# Substitutions in a minibinder against a TNase-like domain-containing protein

Target, a TNase-like domain-containing protein: MAEYKTGTRKSCDFIYKITAVEKVVDGDTIDAVLDLGFDVGIRARIRLLGMDTPESRTRDLEEKFYGKLSSSALKSWVHWAVMSDRDDIEIQLRCPEEDSRGKFGRVLGELWINCTADGEEFSGWTNLNKWMCENGYAVGYFGGSKEEIKAEHLKNRALLFETQGIKYEEG

Starting minibinder: MRDLSEEWRGMSLMEVFKAAFEVIAALTKMLRQGELSPEEKELFDQILDADTPEEFFRLYEIIEESVERGLQ

Predicted structure:
């Protein structure tokens, strides 16, 4: 199982509240509204830092299945939670840089969620990037080879079957 | 399986997550055992694309009803 790692030189100290998730594009990319304070909100396409998910738009039907699975896991946390309109749930983008845009104009960061309601199985801040990697929905990556990443995705498929009974089946 | 098409609105965030993934696991098992028709397999693919809990659990209800009719 691939282990999620934050950036080796920087913590993610530039923190923005997410007030809406407009779309989960795939398991590692969302469109969201960032609250910059002073009644200023901006739309950003966010790429989840340090992780890779299977491709959900591919002719490889097996990879596509696992890509949709990863997207569904992320939706369950961020899109569905924001739509619940709950006061006890907060979602933050935490970025390693003040201007955390990558080469393609996407904002790079970690998604953090907090639920403080009594009776929730988790409380306090959860790093969703790390959670996705630990639960078989993503591979942690900070410069590994394409072949290493592919191998880790295959290990994740076995983990999903062992822990949840979920496996791609040709019809 | 619980009647999730109406009950999800009263569930906590973690409960909704667990219920959704229990549905996926159940459908995967049925697919593995050859228990889904071609139409039901198409609906399963659509459920993986659902954007809201309402859409997700409504699609599951449709699949469940279709399977029940096939057993009658």

All structures here are computed, and every effect on binding is a prediction drawn from them rather than a measurement.

## Valine in place of Leu13

Relative to the starting design, valine in place of Leu13 is predicted to give far better binding. In helix 2 of the binder, leucine rests against target Ala81, whereas valine meets target Trp77, Ile89 and Cys115. Engaging this hydrophobic patch plausibly helps, although contacts also change farther along the helix, where binder Thr28 gains a hydrogen bond to the target's Gly165 backbone. This mutant becomes the current lead.

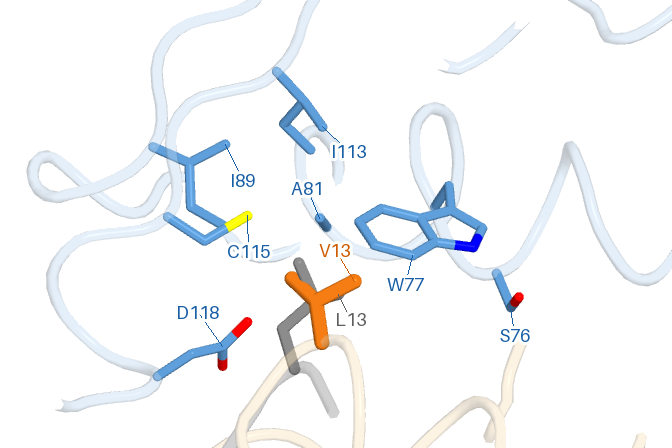
Valine (orange) in place of Leu13 (gray), with target residues including Trp77, Ala81, Ile89 and Cys115 in blue. The close-ups each come from a single predicted structure, whose polar contacts are dashed; the discussion ignores those that don't recur across predictions.

## Valine in place of Arg32, leucine in place of Pro53

Applied to the current lead, valine in place of Arg32 and leucine in place of Pro53 are predicted to strongly disfavor binding. In the lead, Arg32 of helix 2 forms a salt bridge with target Glu169, and Pro53 of helix 4 lies against target Trp80. The mutant cannot be placed reliably on the target, so neither substitution can be singled out. Both are dropped.

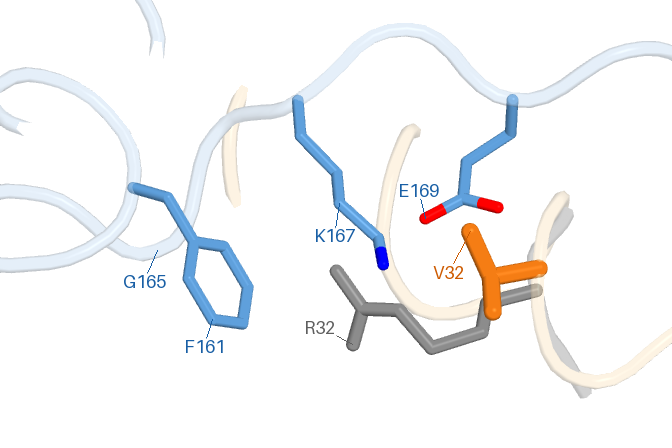
Valine in place of Arg32, overlaid on the lead's pose near target Phe161, Gly165, Lys167 and Glu169.

## Histidine in place of Phe21, glutamine in place of Leu48

The computed outcome of histidine in place of Phe21 and glutamine in place of Leu48 is a loss of binding. In helix 2, histidine retains phenylalanine's contacts with target Leu69 and Ile166 but loses Ser72, Ala73 and Tyr137. In helix 3, glutamine trades leucine's packing against target Phe65 and Lys68 for hydrogen bonds to Ser56, Lys68 and Lys75, and the binder shifts. The polar contacts apparently fail to repay the lost hydrophobic ones, and the lead stands.

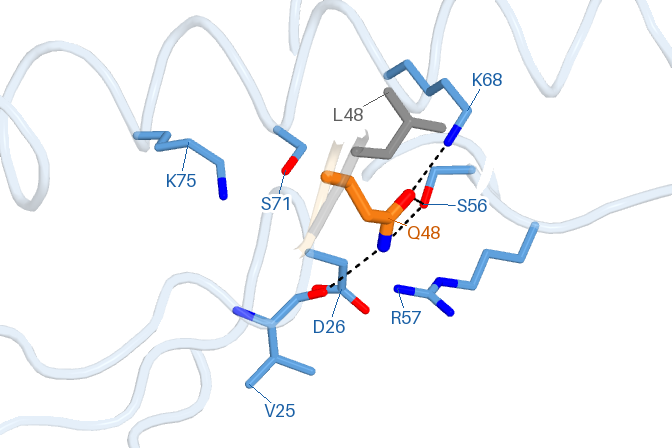
Glutamine in place of Leu48 near target Ser56, Lys68 and Lys75, with the lead overlaid on the new pose.

## Serine in place of Thr28, methionine in place of Leu31

As a result of serine in place of Thr28 and methionine in place of Leu31, predicted affinity rises. Both lie in helix 2. Threonine touches target Phe65 and hydrogen-bonds to the Gly165 backbone, while serine bonds to the backbone of target Lys167. Methionine, like leucine, contacts target Glu169. Binder Arg32 exchanges its salt bridge for the vacated Gly165 backbone. This rearranged bonding may explain the gain, which belongs to the pair. Both substitutions are carried forward.

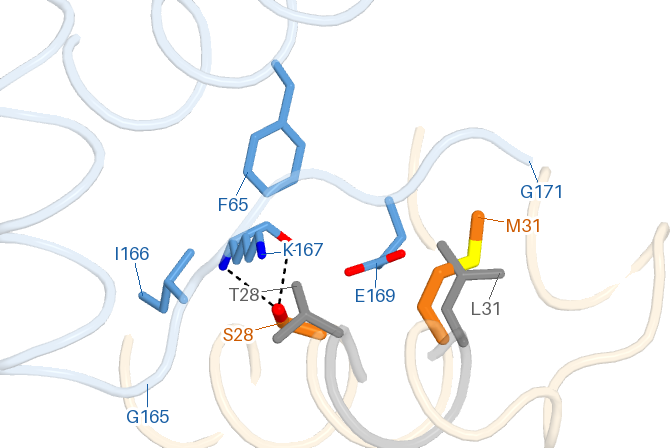
Serine in place of Thr28 and methionine in place of Leu31, beside target Phe65, Gly165, Lys167 and Glu169.

## Valine in place of Met14

The binder with valine in place of Met14 is predicted to be comparable to the current lead. At this helix 2 position, both side chains meet target Trp77 and Phe122. Valine gives up target Asp118 and picks up Ala117, suggesting that a smaller hydrophobic group suffices for the two aromatic rings. The lead keeps methionine.

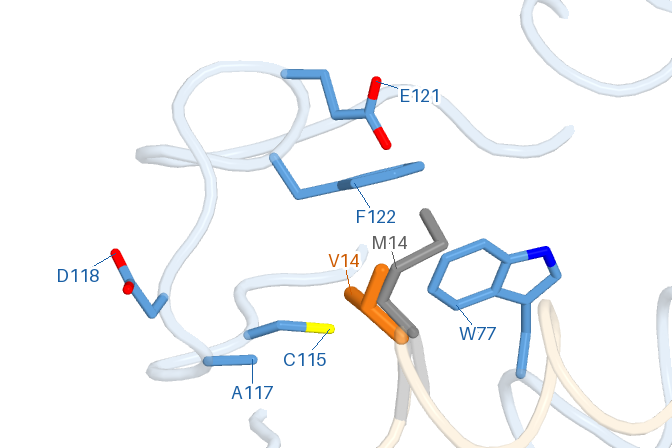
Valine in place of Met14, with target Trp77, Ala117, Asp118 and Phe122.

## Valine in place of Ile24, isoleucine in place of Pro53

With valine in place of Ile24 and isoleucine in place of Pro53, the binder is expected to hold the target more loosely. Ile24 in helix 2 spans target Leu69 and Ile166, but the shorter valine reaches only Ile166. Binder Ile53 still touches target Trp80. Thinner packing, the loss of proline's rigid ring, or both could be responsible, and neither substitution is kept.

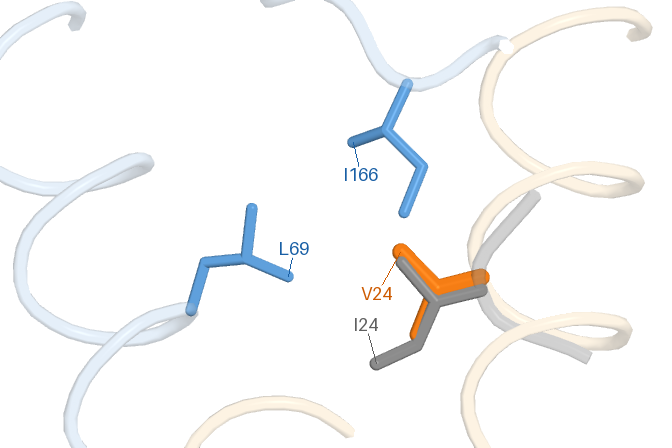
Valine in place of Ile24, with target Leu69 and Ile166.

## Methionine in place of Arg32, glutamine in place of Lys41

Relative to the current lead, the mutant with methionine in place of Arg32 and glutamine in place of Lys41 is predicted to bind worse. Methionine lies against target Phe161, Lys167 and Glu169 but cannot donate arginine's hydrogen bond to the target's Gly165 backbone. Position 41 in helix 3 only grazes target Gly171 with either residue, making the loss of arginine the likelier, though unisolated, cause. The lead is unchanged.

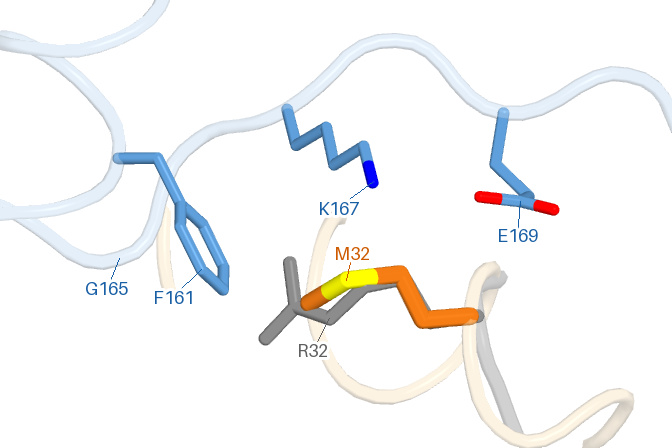
Methionine in place of Arg32, with target Phe161, Gly165, Lys167 and Glu169.

## Asparagine in place of Lys18, leucine in place of Thr52

Applied to the current lead, asparagine in place of Lys18 and leucine in place of Thr52 are computed to be binding-neutral. Helix 2 loses the salt bridge from Lys18 to target Glu121, while loop residue 52 stays against target Met83. The bridge seems dispensable, unless leucine offsets its loss. Neither substitution is adopted.

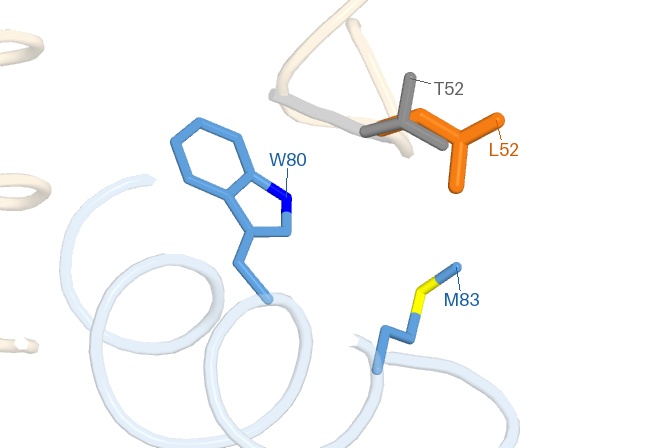
Leucine in place of Thr52, with target Trp80 and Met83.

## Glutamate in place of Leu48, methionine in place of Thr52

The predicted outcome of glutamate in place of Leu48 and methionine in place of Thr52 is a large loss of binding. The binder docks differently: glutamate abandons leucine's contact with target Phe65 and forms salt bridges with Arg57 and Lys68, while residue 52 moves from target Met83 to Lys75 and His79. Stripping water from a charged group is costly, which may be why the new bridges do not compensate. The pair is discarded.

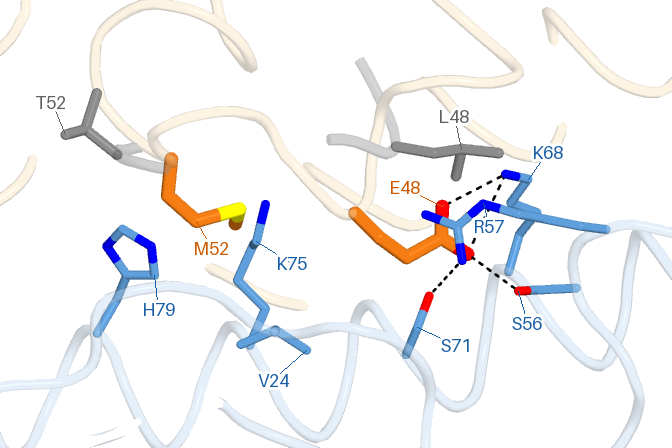
Glutamate in place of Leu48 and methionine in place of Thr52 near target Arg57, Lys68, Lys75 and His79, with the lead overlaid on the new pose.

## Glutamine in place of Met11, tryptophan in place of Ser12

As a result of glutamine in place of Met11 and tryptophan in place of Ser12, computed affinity falls sharply. In the lead's loop, Met11 makes a backbone hydrogen bond to target Arg86, and Ser12 hydrogen-bonds to target Asp118. A bulky indole may not fit where serine does, but the mutant yields no dependable complex in which to check. The lead stands.

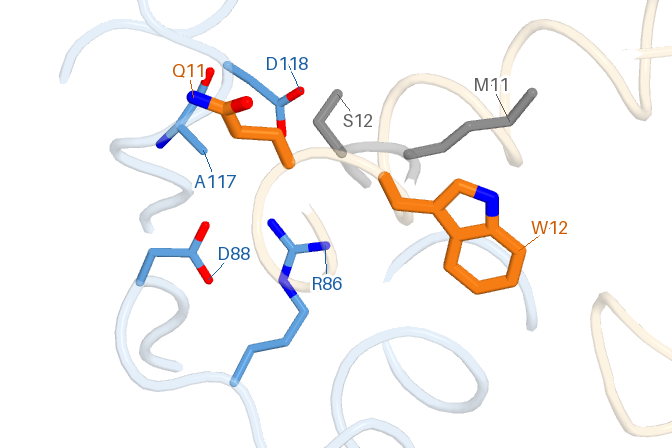
Glutamine in place of Met11 and tryptophan in place of Ser12, overlaid on the lead's pose near target Arg86 and Asp118.

## Arginine in place of Lys18, serine in place of Asp51

The binder with arginine in place of Lys18 and serine in place of Asp51 is predicted to roughly match the current lead. Arginine preserves the salt bridge to target Glu121. In the loop, serine loses aspartate's bridge to target Lys75 but retains the backbone hydrogen bond to target Trp80, so the charge appears optional. Neither substitution is carried forward.

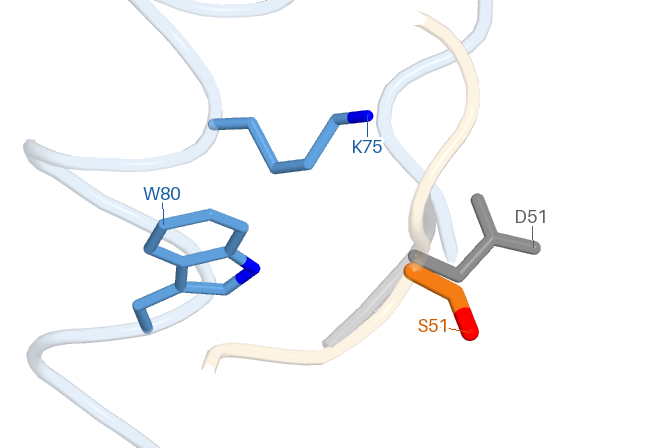
Serine in place of Asp51, with target Lys75 and Trp80.

## Leucine in place of Met31, asparagine in place of Pro53

With leucine in place of Met31 and asparagine in place of Pro53, the binder is expected to hold the target far more loosely. Leucine maintains the contact with target Glu169. Asparagine, however, scarcely reaches target Trp80, and binder Asp51 loses its backbone hydrogen bond to that tryptophan. Disruption around this ring is a plausible cause, though leucine may contribute. Both are dropped.

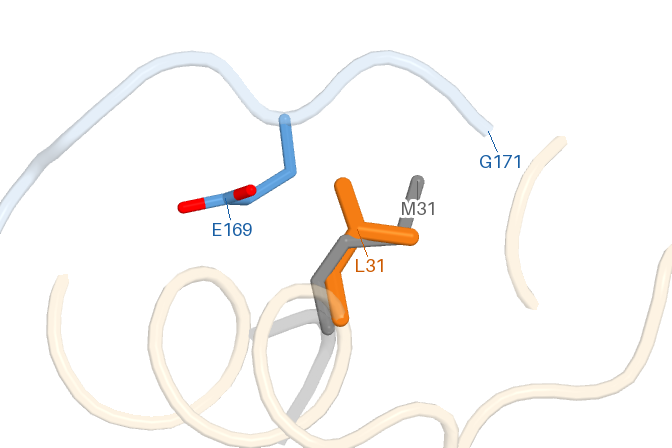
Leucine in place of Met31, with target Glu169 and Gly171.

## Valine in place of Met14, tyrosine in place of Phe17

Relative to the current lead, the mutant with valine in place of Met14 and tyrosine in place of Phe17 is predicted to bind better. In helix 2, tyrosine keeps phenylalanine's contacts with target Ala73, Ser76, Trp131 and Tyr137, adds Trp77, and hydrogen-bonds to Tyr137. Valine again meets target Trp77 and Phe122. Because valine alone is neutral on the same lead, the gain probably comes from tyrosine's hydroxyl. Both substitutions enter the lead.

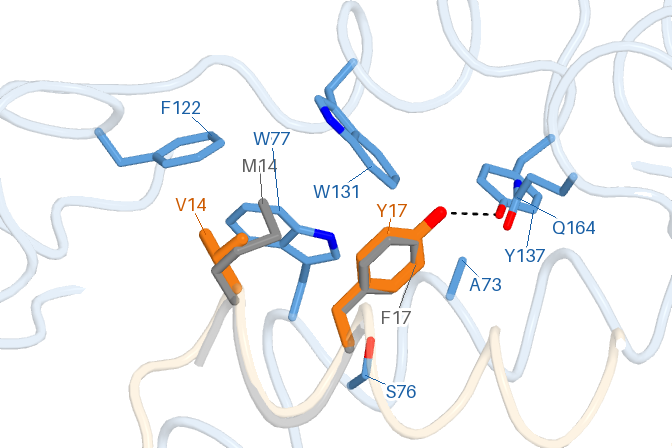
Valine in place of Met14 and tyrosine in place of Phe17, with target Trp77, Phe122, Trp131 and Tyr137.

## Lysine in place of Val13, methionine in place of Phe21

Applied to the current lead, lysine in place of Val13 and methionine in place of Phe21 are predicted to be binding-neutral. Lysine keeps target Ala81 and Cys115 but loses Trp77 and Ile89, and methionine retains only target Tyr137. New contacts from binder Met31 to target Tyr168, Glu170 and Gly171 may compensate, but the contacts do not readily explain this tolerance. The lead is unchanged.

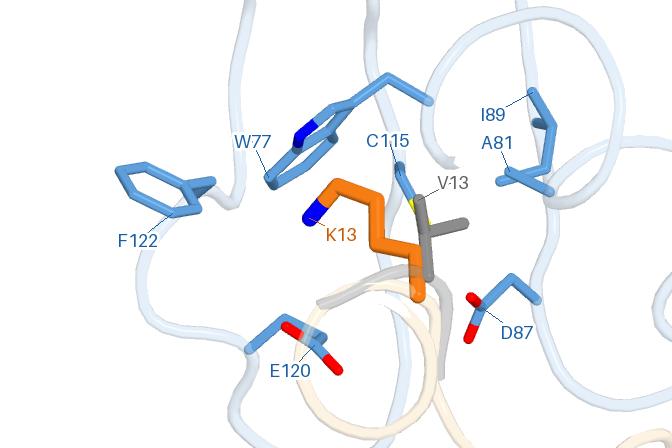
Lysine in place of Val13, with target Trp77, Ala81, Ile89 and Cys115.

## Asparagine in place of Pro53

The computed outcome of asparagine in place of Pro53 is a loss of binding. Proline sits against target Trp80 and Met83, whereas asparagine merely brushes Trp80. Made alone, this substitution shows that the position matters in the model, probably because a rigid, nonpolar ring suits the target's indole better than a polar amide does. Proline stays.

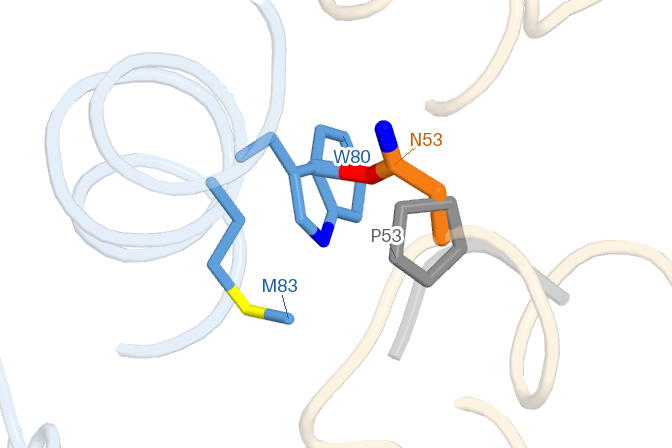
Asparagine in place of Pro53, with target Trp80 and Met83.

## Leucine in place of Val13, glutamine in place of Val16

As a result of leucine in place of Val13 and glutamine in place of Val16, predicted affinity is essentially neither gained nor lost. Glutamine in helix 2 keeps valine's contact with target Trp80. Unlike in the starting design, leucine now reaches target Trp77 and Ile89, suggesting that access to this patch matters more than valine itself. Neither substitution is kept.

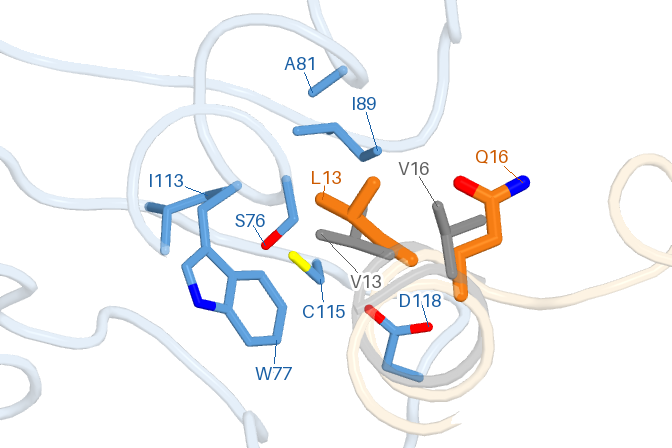
Leucine in place of Val13 and glutamine in place of Val16, with target Trp77, Ala81, Ile89 and Asp118.

## Glutamate in place of Asp49

The binder with glutamate in place of Asp49 is predicted to be on a par with the current lead. Either acid at this helix 3 position forms a salt bridge with target Lys68, so side-chain length seems unimportant. An added backbone hydrogen bond to target Lys75 brings no evident benefit, and aspartate remains.

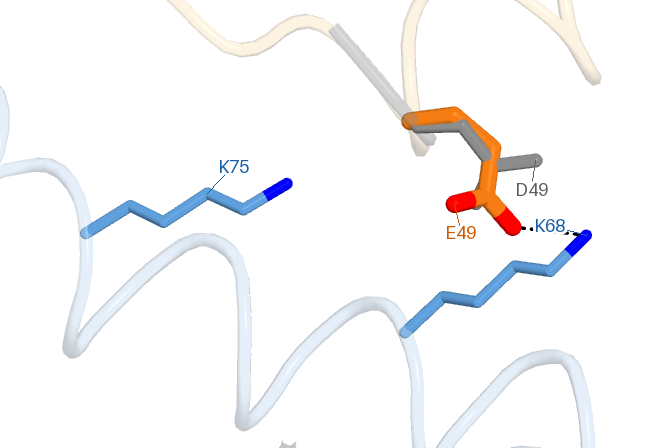
Glutamate in place of Asp49, with target Lys68 and Lys75.

## Tyrosine in place of Phe21

With tyrosine in place of Phe21, the binder is expected to hold the target far more loosely. Phenylalanine nestles among target Leu69, Ser72, Ala73, Tyr137 and Ile166, while tyrosine contacts only target Gln164. This largely nonpolar pocket probably cannot accommodate the hydroxyl, an inference consistent with the tolerated methionine mutant and the weaker histidine mutant. Phenylalanine is retained.

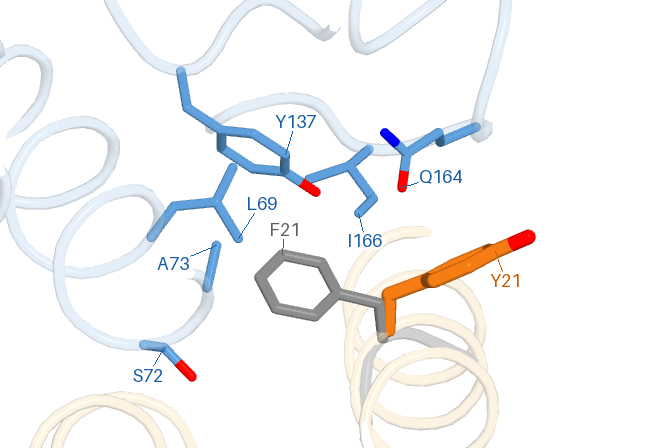
Tyrosine in place of Phe21, with target Leu69, Ala73, Tyr137, Gln164 and Ile166.

## The final design and what the target favors

The best design carries valine in place of both Leu13 and Met14, tyrosine in place of Phe17, serine in place of Thr28 and methionine in place of Leu31. Its interface is modeled with confidence, and it is predicted to bind far better than the starting design.

Final minibinder: MRDLSEEWRGMSVVEVYKAAFEVIAALSKMMRQGELSPEEKELFDQILDADTPEEFFRLYEIIEESVERGLQ

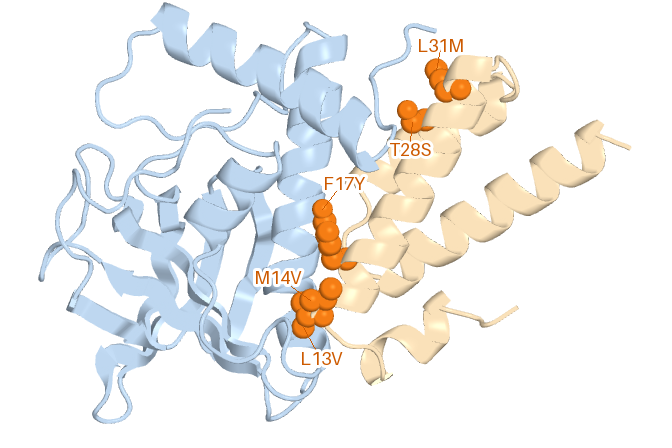
The final complex, with the target pale blue, the binder pale orange and the substituted side chains as orange spheres.

The predictions favor a largely hydrophobic face on binder helix 2. Val13 and Val14 meet the patch around target Trp77, Tyr17 hydrogen-bonds to target Tyr137, and Phe21 and Ile24 cover target Leu69 and Ile166. Farther along, they favor Ser28 together with Met31, and Arg32 as a polar partner for target Gly165 or Glu169. Beyond this helix, binder Leu48 suits target Phe65, and binder Pro53 suits target Trp80.

Binder positions 13, 14, 16, 18, 49, 51 and 52 tolerate some variation. The clearest things to avoid are tyrosine at binder position 21 and asparagine at 53. Paired substitutions also argue, less directly, against polar residues at 21 and 48, nonpolar residues at 32, a shorter side chain at 24, bulk at 12 and other replacements for Pro53.